# VH/VL Variants Against an Arginosuccinate Synthase-like N-terminal Domain

The target is the arginosuccinate synthase-like N-terminal domain-containing protein from Eumetazoa.

Target sequence: MAEPPCKKPNKDGEPQIVVLAYSGGLDTSCILLWLIEQGYDVIAYTADVGQDDDFEEIRTKALKVGAKKVIHSSEVAQST

Starting design, VH and VL, each numbered sequentially from its first residue: VH: QVQLQQPGAELVKPGASVKLSCKASGYTFTNAFMHWVKQRPGHGLEWIGEIFPLFNYINYNEKIQKKATLTADKSSSTAFMQLSSLTSEDSAVYYCAREYVSEGNSVWGAGTTVTVSS VL: DILLTQSPAILSVSPGERVSFSCRASQSVEGYLHWYQQRTNGSPRLLIKYATELHSGIPSRFSGSGSGTDFTLSINSVESEDIANYYCQQTFSSRPTFGSGTKLEIK

Here is the predicted structure of the unmutated complex.
Amino acid sequence: MAEPPCKKPNKDGEPQIVVLAYSGGLDTSCILLWLIEQGYDVIAYTADVGQDDDFEEIRTKALKVGAKKVIHSSEVAQST
Amino acid sequence: QVQLQQPGAELVKPGASVKLSCKASGYTFTNAFMHWVKQRPGHGLEWIGEIFPLFNYINYNEKIQKKATLTADKSSSTAFMQLSSLTSEDSAVYYCAREYVSEGNSVWGAGTTVTVSS
Amino acid sequence: DILLTQSPAILSVSPGERVSFSCRASQSVEGYLHWYQQRTNGSPRLLIKYATELHSGIPSRFSGSGSGTDFTLSINSVESEDIANYYCQQTFSSRPTFGSGTKLEIK
């Protein structure tokens, strides 16, 4: 896991958070790493759009690249 | 400083509902996750769910029977958990806990003791 | 669910001794393992985050180690204020789970 850059507070003095739609693919993994390098705290959002993907594996990828938190819509849709 | 204020106790009858509050102060309420945790003697700590108020993301523990409904009121910086159809098994202490993105559950409320009795 | 097994259930030691708490996960949680202290009638208090990181304001006598499936919380010189239950928690999966806890007693 790459160490994130030093973060600058926004005008309210709080860390900047970005929510990234994350598929576990190369393109979104590169975007995730780039946002981390820009100093953002990244929350990776994985959506269940009918794909046959293993969402726990996608979650694991996001965390390994450096996402601070992973959220997943299929858990909300299934349980509520 | 960051604080989570919970009422100390709730006494309710079987079959009723109760709405537990968790009033946050000292941080930007919408920018952190609020977790709810149940503690019964002999059962340890049980994660109920989380809410991210900024865009109303809610994630419930799917391995337990759904009793809880999580909401948040941004204007009062207050998270709520409504527990429905209460039985004696719902008697427990219920904590709210804040997770800022990289810190784990770093701030906890004092907990609300819910007693379900006839 | 990822099961967290804490052993032993009770640790009994004298003041000033070093103690270690064990937490074993049923599958790898990598470094997403956290430690909490809960005193009698108190709420949980975060001690160690991400296996090894001391949380702000926690005394330096507390430390954490491990990764994957085997984790240890240590107190290098136990003080009477450390009487409490200690819980591990994993946040690697989308459904966090807690260990059953270890009670620390001071002789």
């Amino acid at each position: 896991m790459a160490e994130p850059p030093c973060k600058k507070p926004n005008k309210d003095g709080e860390p900047q958070i970005v929510v990234l739609a994350y598929s576990g693919g190369l393109d979104t993994s590169c975007i995730l790493l780039w946002l981390i390098e820009q100093g953002y705290d990244v929350i990776a959002y994985t959506a269940d759009v009918g794909q046959d993907d293993d969402f726990e594996e996608i979650r694991t990828k996001a965390l390994k690249v450096g996402a601070k938190k992973v959220i997943h819509s299929s858990e909300v849709a299934q349980s509520t | 400083q960051v604080q989570l204020q919970q009422p100390g106790a709730e006494l309710v009858k079987p079959g009723a509902s109760v709405k537990l509050s968790c009033k946050a102060s000292g941080y930007t309420f919408t920018n952190a996750f609020m977790h709810w945790v149940k503690q019964r003697p002999g059962h340890g700590l049980e994660w109920i769910g989380e809410i991210f108020p900024l865009f109303n993301y809610i994630n419930y523990n799917e391995k337990i029977q759904k009793k809880a409904t999580l909401t948040a009121d941004k204007s009062s910086s207050t998270a709520f958990m409504q527990l429905s159809s209460l039985t004696s098994e719902d008697s427990a202490v219920y904590y709210c806990a804040r997770e800022y993105v990289s810190e784990g559950n770093s701030v906890w409320g004092a907990g609300t003791t819910v007693t379900v009795s006839s | 669910d990822i099961l967290l097994t804490q052993s032993p259930a009770i640790l009994s030691v004298s003041p000033g001794e070093r103690v270690s708490f064990s937490c074993r996960a049923s599958q790898s949680v990598e470094g997403y393992l956290h430690w909490y202290q809960q005193r009698t009638n108190g709420s949980p208090r975060l001690l160690i985050k991400y296996a090894t990181e001391l949380h702000s304001g926690i005394p330096s006598r507390f430390s954490g180690s491990g990764s994957g499936t085997d984790f240890t919380l240590s107190i290098n010189s136990v003080e009477s204020e450390d009487i409490a239950n200690y819980y591990c928690q994993q946040t690697f999966s989308s459904r966090p789970t807690f260990g059953s806890g270890t009670k620390l007693e001071i002789k």

Every structure and every effect on binding described here comes from computation, not from a laboratory test.

## VH Thr28 to Glu, VH Ser102 to Tyr, VL Phe92 to Leu

So here's the deal with the variant carrying VH Thr28 to Glu, VH Ser102 to Tyr and VL Phe92 to Leu: it is predicted to bind the target worse than the starting design, which stays the baseline. In that baseline, VH Thr28 (CDR-H1) has no lasting contact, while VH Ser102 (CDR-H3) packs against target Lys68. VL Phe92 (CDR-L3) packs on target Thr60 and Leu63, and its backbone hydrogen-bonds to target Arg59. The variant's own binding arrangement is not predicted reliably, so its new contacts cannot be read. Losing the aromatic ring at VL 92 may contribute, but the three swaps are not separated.

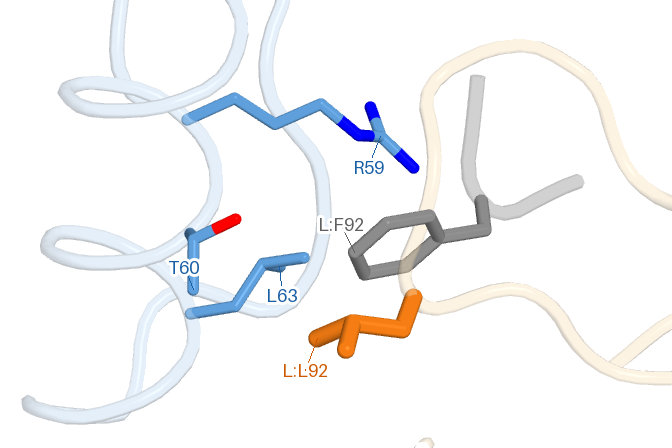
Close-up of VL Phe92 to Leu with target residues Arg59, Thr60 and Leu63; the old side chain is gray, the new one orange and the target's residues blue. Each close-up shows one of several predicted models, with close polar atoms joined by dashes; the text counts only contacts that most of the models share.

## VH Asn31 to Val, VH Tyr100 to Val

Should the binder carry VH Asn31 to Val and VH Tyr100 to Val, its predicted affinity for the target will fall. The baseline is unchanged. There, VH Asn31 (CDR-H1) only grazes target Ile17, whereas VH Tyr100 (CDR-H3) packs on target Pro15 and Ile17. No dependable placement emerges for either valine. Both swaps remove polar groups, and the second also gives up a large aromatic ring. That loss of ring surface against Pro15 and Ile17 is a reasonable suspect, though the pair was tried only together.

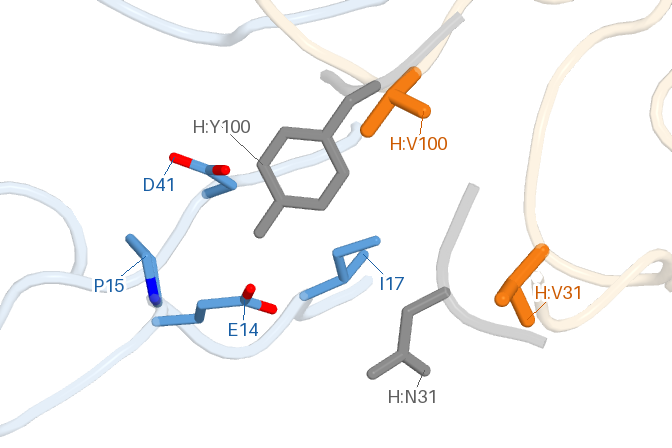
Close-up of VH Tyr100 to Val and VH Asn31 to Val with target residues Glu14, Pro15, Ile17 and Asp41.

## VL Ser94 to Asn

Given VL Ser94 to Asn, the model would expect binding that is essentially unaltered, and the baseline stays as it was. VL Ser94 (CDR-L3) hydrogen-bonds to target Glu56 and packs on target Arg59. Asn94 keeps the packing but moves its hydrogen bond to Arg59. Elsewhere, VH Ser102 exchanges its packing on target Lys68 for a hydrogen bond to target Asp41, and the VL Tyr32 side chain gains a hydrogen bond to the backbone of target Ala67. One small polar side chain replaces another here, which probably explains why so little changes overall.

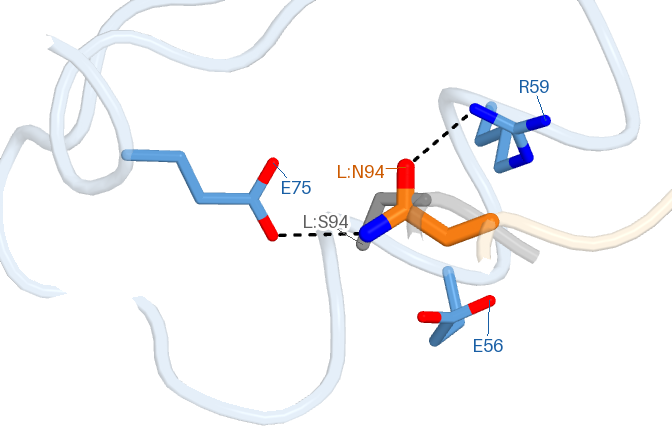
Close-up of VL Ser94 to Asn with target residues Glu56, Arg59 and Glu75.

## VH Thr28 to Asn

Note that with VH Thr28 to Asn in place, the binder plausibly binds the target about the same, on the prediction. The swap is not carried forward. Neither Thr28 nor Asn28, in CDR-H1, holds a steady contact with the target. Small gains appear at a distance: VH Tyr100 packs on target Glu14, VH Ser102 hydrogen-bonds to target Asp41, and the VL Tyr32 side chain hydrogen-bonds to the backbone of target Ala67. These extra contacts do not translate into a better prediction, and the contacts alone do not say why.

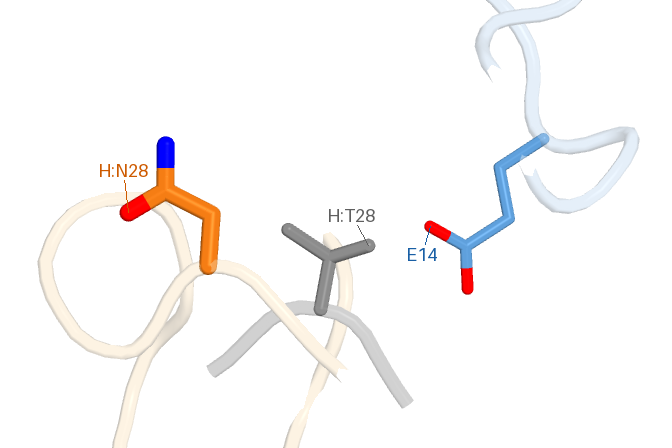
Close-up of VH Thr28 to Asn with target residue Glu14.

## VH Phe33 to Leu, VH Val101 to Pro, VH Ser102 to Leu

The modelled interface with the target after VH Phe33 to Leu, VH Val101 to Pro and VH Ser102 to Leu is plausibly less stable, and the baseline is kept. Before the swaps, VH Phe33 (CDR-H1) packs on target Lys69 and Ile71. In CDR-H3, VH Val101 packs on target Ile17, Asp41 and Lys68, and VH Ser102 packs on Lys68. The prediction gives no trustworthy view of the replacements. A large nonpolar Leu102 beside charged Lys68 looks like a poor match, but the blame could equally lie with either of the other swaps.

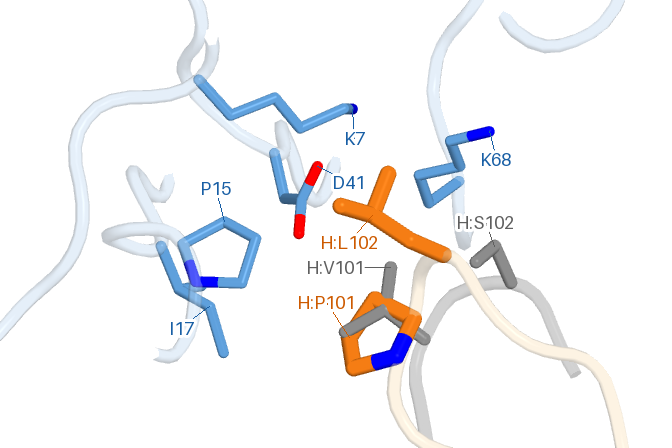
Close-up of VH Val101 to Pro and VH Ser102 to Leu with target residues Lys7, Pro15, Ile17, Asp41 and Lys68.

## VH Phe33 to Tyr, VH Phe55 to Tyr, VH Ile58 to Leu

So here's the deal with the variant carrying VH Phe33 to Tyr, VH Phe55 to Tyr and VH Ile58 to Leu: it is predicted to bind the target far worse, and none of it is retained. In the baseline, VH Phe33 packs on target Lys69 and Ile71, and VH Phe55 (CDR-H2) packs on target Val19 and Ile71. VH Ile58, also in CDR-H2, has no steady contact. How the variant would sit on the target is left unresolved. Tyr55 would bring a polar hydroxyl to a nonpolar patch, a possible cost, but no single swap can be held responsible.

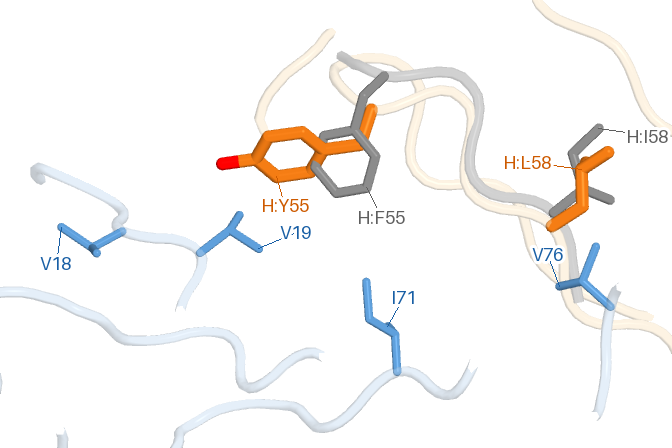
Close-up of VH Phe55 to Tyr and VH Ile58 to Leu, laid onto the earlier design's pose, with target residues Val18, Val19, Ile71 and Val76.

## VH Leu54 to Tyr, VH Tyr57 to His, VL Tyr32 to Phe

Should the binder carry VH Leu54 to Tyr, VH Tyr57 to His and VL Tyr32 to Phe, its predicted affinity for the target will rise. All three swaps are carried forward into a new baseline. In CDR-H2, Tyr54 makes no more steady contact than Leu54 did, and His57 keeps the packing on target Ile71 while dropping target Val76. In CDR-L1, Phe32 still packs on target Leu63 without Tyr32's hydrogen bond to that residue's backbone. The whole binder shifts slightly in its modelled position; VH Phe52 now also packs on Ile71, and VH Ser102 hydrogen-bonds to target Asp41. Those gains may outweigh the losses, but the contributions of the three swaps remain unseparated.

## VH Tyr100 to Trp, VH Ser102 to Tyr, VL Phe32 to Tyr

Given VH Tyr100 to Trp, VH Ser102 to Tyr and VL Phe32 to Tyr, the model would expect binding that is greatly diminished. The baseline holds. In it, VH Tyr100 packs on target Glu14, Pro15 and Ile17; VH Ser102 hydrogen-bonds to target Asp41 and packs on target Lys68; VL Phe32 packs on target Leu63. The altered complex has no reliable modelled arrangement. Two CDR-H3 side chains grow at once, so crowding is a fair guess, while the VL swap merely returns the starting residue. The trio does not show which change matters most.

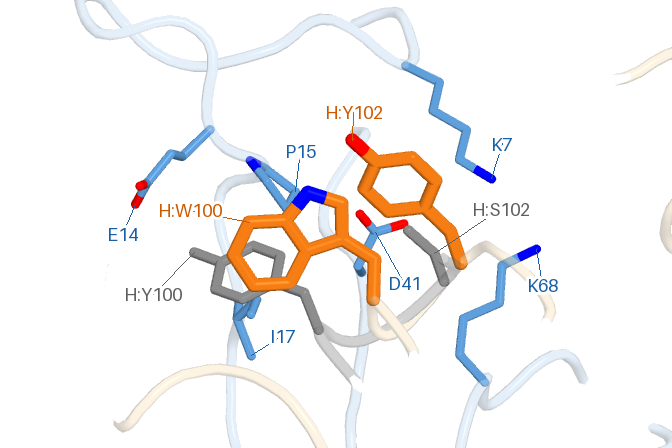
Close-up of VH Ser102 to Tyr and VH Tyr100 to Trp with target residues Lys7, Glu14, Pro15, Ile17, Asp41 and Lys68.

## VH Ser102 to Ala

Note that with VH Ser102 to Ala in place, the binder plausibly binds the target about the same, as modelled, and the baseline keeps its serine. Ser102 hydrogen-bonds to target Asp41 and packs on target Lys68. Ala102 cannot make that side-chain hydrogen bond, yet it packs on both residues. Two neighboring contacts also go: VH Phe52 on target Ile43 and VH Val101 on Asp41. The retained packing of the small side chain may soften the loss of polarity.

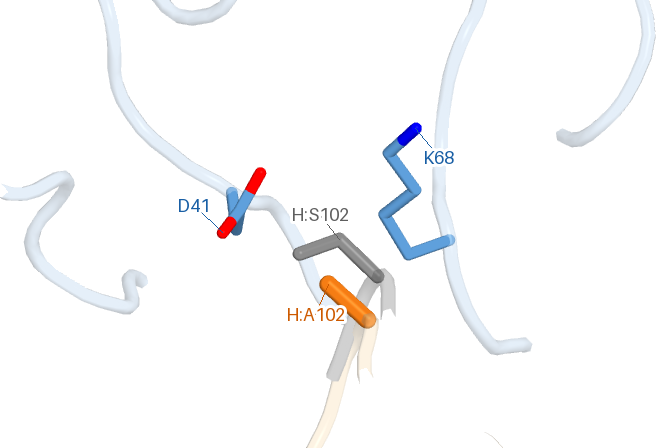
Close-up of VH Ser102 to Ala with target residues Asp41 and Lys68.

## VH His57 to Trp, VH Glu99 to Asp, VL Lys49 to Ser

The modelled interface with the target after VH His57 to Trp, VH Glu99 to Asp and VL Lys49 to Ser is plausibly about as stable as before; the baseline does not change. Trp57 keeps His57's packing on target Ile71. In CDR-H3, the shorter Asp99 loses both the packing and the salt bridge that Glu99 makes with target Lys69. VL position 49, in the framework, has no steady contact either way. The binder shifts: VH Phe33 gains target Ile43 and VH Val101 gains Lys69, while VH Phe52 loses Ile71 and both Val101 and Ser102 lose contacts with target Asp41. Gains elsewhere may offset the missing salt bridge, but the combination leaves this open.

## VH Val101 to Pro

So here's the deal with the VH Val101 to Pro variant: it is predicted to bind the target better, and Pro101 joins the baseline. Val101 packs on target Ile17, Asp41, Ile43 and Lys68; Pro101 keeps all four and adds Lys69. In CDR-H2, VH Asn56 and VH Ile58 gain backbone-to-backbone hydrogen bonds with target Ala77 and Glu75 respectively, and VH His57 packs on Glu75. Being nonpolar and compact, proline plausibly suits the spot valine filled. This single swap isolates the benefit in this baseline, whereas the same swap was part of a losing trio in the starting design.

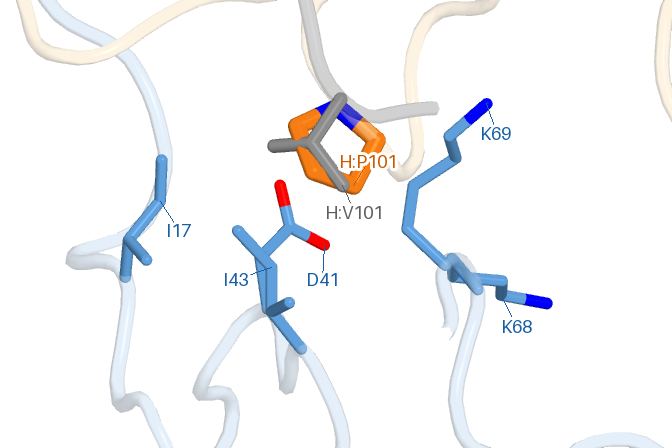
Close-up of VH Val101 to Pro with target residues Ile17, Asp41, Ile43, Lys68 and Lys69.

## VH Ser102 to Ala, beside Pro101

Should the binder carry VH Ser102 to Ala alongside Pro101, its predicted affinity for the target will fall sharply, so serine stays in the baseline. Ser102 now hydrogen-bonds to target Asp41 through both its backbone and its side chain. Ala102 has neither bond and packs only on target Lys68. The CDR-H2 gains vanish too: the backbone bonds from VH Asn56 to target Ala77 and from VH Ile58 to target Glu75, and VH His57's packing on Glu75. The same swap made little difference before Pro101, which suggests that serine's polar group matters more in this context.

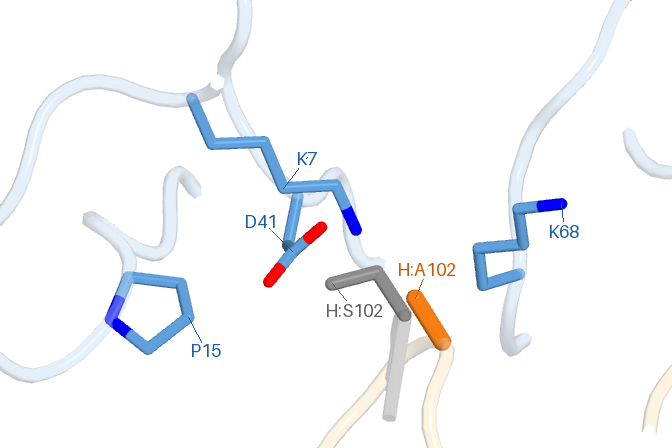
Close-up of VH Ser102 to Ala with target residues Lys7, Pro15, Asp41 and Lys68.

## VH Arg98 to Asn, VH Ser102 to Gly, VL Ser93 to Pro

Given VH Arg98 to Asn, VH Ser102 to Gly and VL Ser93 to Pro, the model would expect binding that is severely diminished, and the baseline is untouched. There, VH Arg98 (CDR-H3) forms a salt bridge with target Glu14, VH Ser102 holds target Asp41 by backbone and side chain, and the VL Ser93 backbone (CDR-L3) hydrogen-bonds to target Arg59. The variant's contacts are too uncertain to interpret. Asn98 lacks the positive charge that pairs with Glu14, and Gly102 lacks serine's hydroxyl; either could hurt, but the shares cannot be divided.

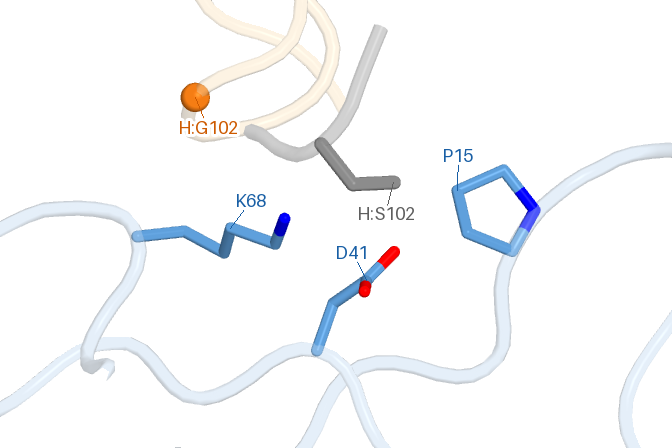
Close-up of VH Ser102 to Gly with target residues Pro15, Asp41 and Lys68.

## VH His57 to Arg, VL Phe32 to Tyr, VL Ser94 to Arg

Note that with VH His57 to Arg, VL Phe32 to Tyr and VL Ser94 to Arg in place, the binder plausibly binds the target far worse, by computation. The baseline stands. Its VH His57 packs on target Ile71 and Glu75 and hydrogen-bonds to Glu75; its VL Phe32 packs on target Leu63, and its VL Ser94 on target Arg59. What replaces these contacts is not clear from the prediction. VL Arg94 would place positive charge near the target's own Arg59, a likely source of repulsion, but the other two swaps may share the blame.

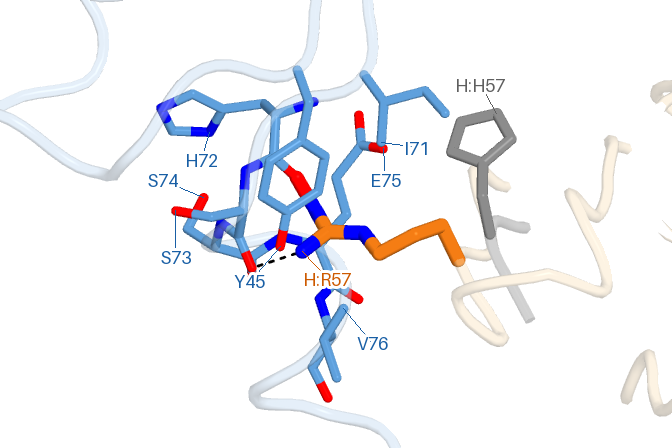
Close-up of VH His57 to Arg with target residues Tyr45, Ile71, His72, Ser73, Ser74, Glu75 and Val76.

## VL Phe92 to Tyr

The modelled interface with the target after VL Phe92 to Tyr is plausibly about as stable as before, and phenylalanine remains in the baseline. Tyr92 reproduces every contact of Phe92: the backbone hydrogen bond to target Arg59 and the packing on target Thr60 and Leu63. The one recorded loss is elsewhere, where VL Glu30 gives up its salt bridge with target Lys64. Keeping the aromatic ring probably preserves the local fit.

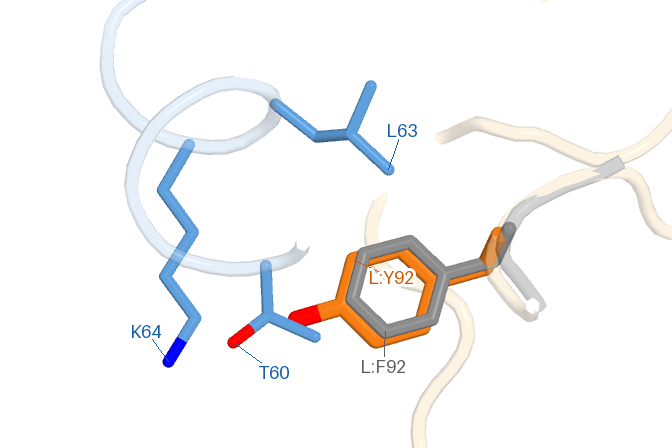
Close-up of VL Phe92 to Tyr with target residues Thr60, Leu63 and Lys64.

## VL Glu30 to Asp

So here's the deal with the VL Glu30 to Asp variant: it is predicted to bind the target about the same, and glutamate is kept. In CDR-L1, Asp30 retains both the packing and the salt bridge that Glu30 makes with target Lys64. VH Tyr100 also gains a hydrogen bond to target Asn10, without a clear overall benefit. The negative charge is common to both side chains, which likely accounts for the even result.

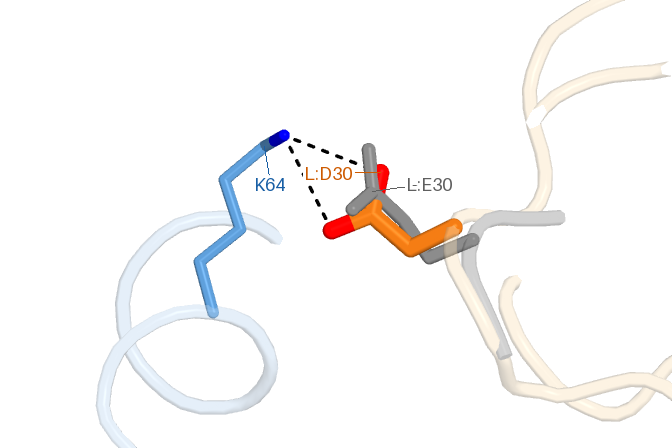
Close-up of VL Glu30 to Asp with target residue Lys64.

## VH Ile58 to Phe, VH Pro101 to Lys, VH Glu103 to Pro

Should the binder carry VH Ile58 to Phe, VH Pro101 to Lys and VH Glu103 to Pro, its predicted affinity for the target will drop steeply. The baseline remains in force. In it, the VH Ile58 backbone pairs with the backbone of target Glu75, VH Pro101 packs on target Ile17, Asp41, Ile43, Lys68 and Lys69, and VH Glu103 (CDR-H3) has no steady contact. The variant yields no dependable set of replacements. Lys101 would sit near the positive charges of Lys68 and Lys69, a plausible penalty, although the trio does not isolate it.

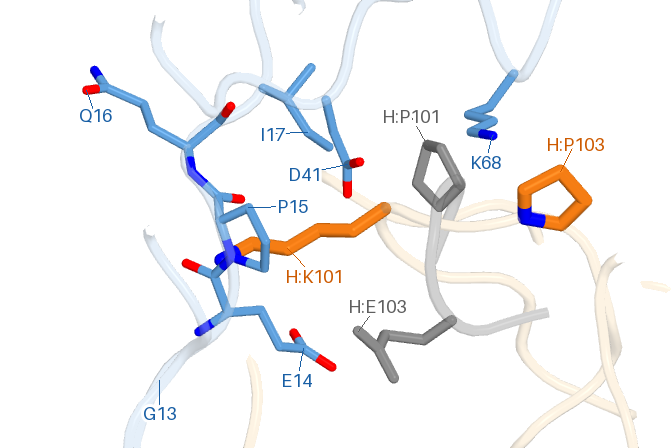
Close-up of VH Pro101 to Lys and VH Glu103 to Pro, laid onto the earlier design's pose, with target residues Gly13, Glu14, Pro15, Gln16, Ile17, Asp41 and Lys68.

## VH Phe55 to Val, VL Ser94 to Thr

Given VH Phe55 to Val and VL Ser94 to Thr, the model would expect binding that is improved, and both swaps enter the baseline. Phe55 packs on target Val19 and Ile71; the smaller Val55 only skims Val19, Ile71 and Val76. VL Thr94 keeps serine's packing on target Arg59. Nearby, VH Tyr54 now packs on target Ile17 and Val19, and VH Asn31 packs on Ile17. In exchange, VH Phe52 loses Ile71, and VH Tyr100 loses Ile17 and its side-chain hydrogen bond to the backbone of target Pro15. Less bulk at VH 55 may let Tyr54 take over this nonpolar patch, but the two swaps were not tested apart.

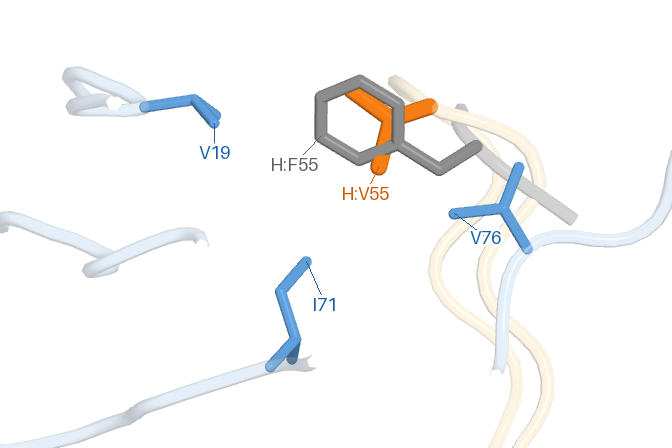
Close-up of VH Phe55 to Val with target residues Val19, Ile71 and Val76.

## The best design overall

The last baseline is the best design overall, predicted to bind far better than the start. It carries VH Leu54 to Tyr, Phe55 to Val, Tyr57 to His and Val101 to Pro, with VL Tyr32 to Phe and Ser94 to Thr. Its modelled interface is well defined.

Final design, VH and VL: VH: QVQLQQPGAELVKPGASVKLSCKASGYTFTNAFMHWVKQRPGHGLEWIGEIFPYVNHINYNEKIQKKATLTADKSSSTAFMQLSSLTSEDSAVYYCAREYPSEGNSVWGAGTTVTVSS VL: DILLTQSPAILSVSPGERVSFSCRASQSVEGFLHWYQQRTNGSPRLLIKYATELHSGIPSRFSGSGSGTDFTLSINSVESEDIANYYCQQTFSTRPTFGSGTKLEIK

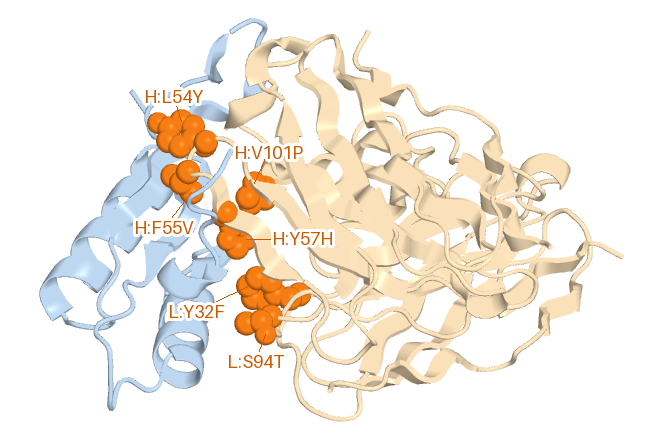
The whole final complex, with the target pale blue, the binder pale orange, and the side chains that differ from the start as orange spheres.

## What this target wants from a binder

The predictions favor a VH that combines nonpolar packing with matched charges. Target Ile17, Val19, Ile43 and Ile71 form a nonpolar strand surface, met in the final design by Phe33, Phe52 and Tyr54. Both replacements of Phe33 came in losing combinations, so keeping it is the cautious choice. At VH 55, valine appears in an improved pair and tyrosine in a much poorer trio, which hints that a small nonpolar side chain fits.

Acidic side chains suit the target's lysines: VH Glu99 faces Lys69, and VL Glu30 faces Lys64. Aspartate serves equally well at VL 30; at VH 99 it loses the contact, though that combination held even. VH Arg98 pairs with target Glu14 in one baseline, and its only replacement came in a losing trio.

In CDR-H3, proline at 101 has the clearest support, and with it in place Ser102 should stay, since alanine alone is predicted to be very costly. Larger side chains at 102 appear only in losing combinations. Tyr100 fares poorly, in combinations, when made either smaller or larger.

On VL, an aromatic residue at 92 is favored, with phenylalanine and tyrosine about equal. Position 94 accepts small polar side chains beside target Arg59, while arginine there is best avoided. Phenylalanine at VL 32 is a reasonable but unisolated preference, as is histidine at VH 57. Above all, the predictions advise against adding positive charge near Arg59, Lys68 or Lys69, and against several bulky CDR-H3 changes at once.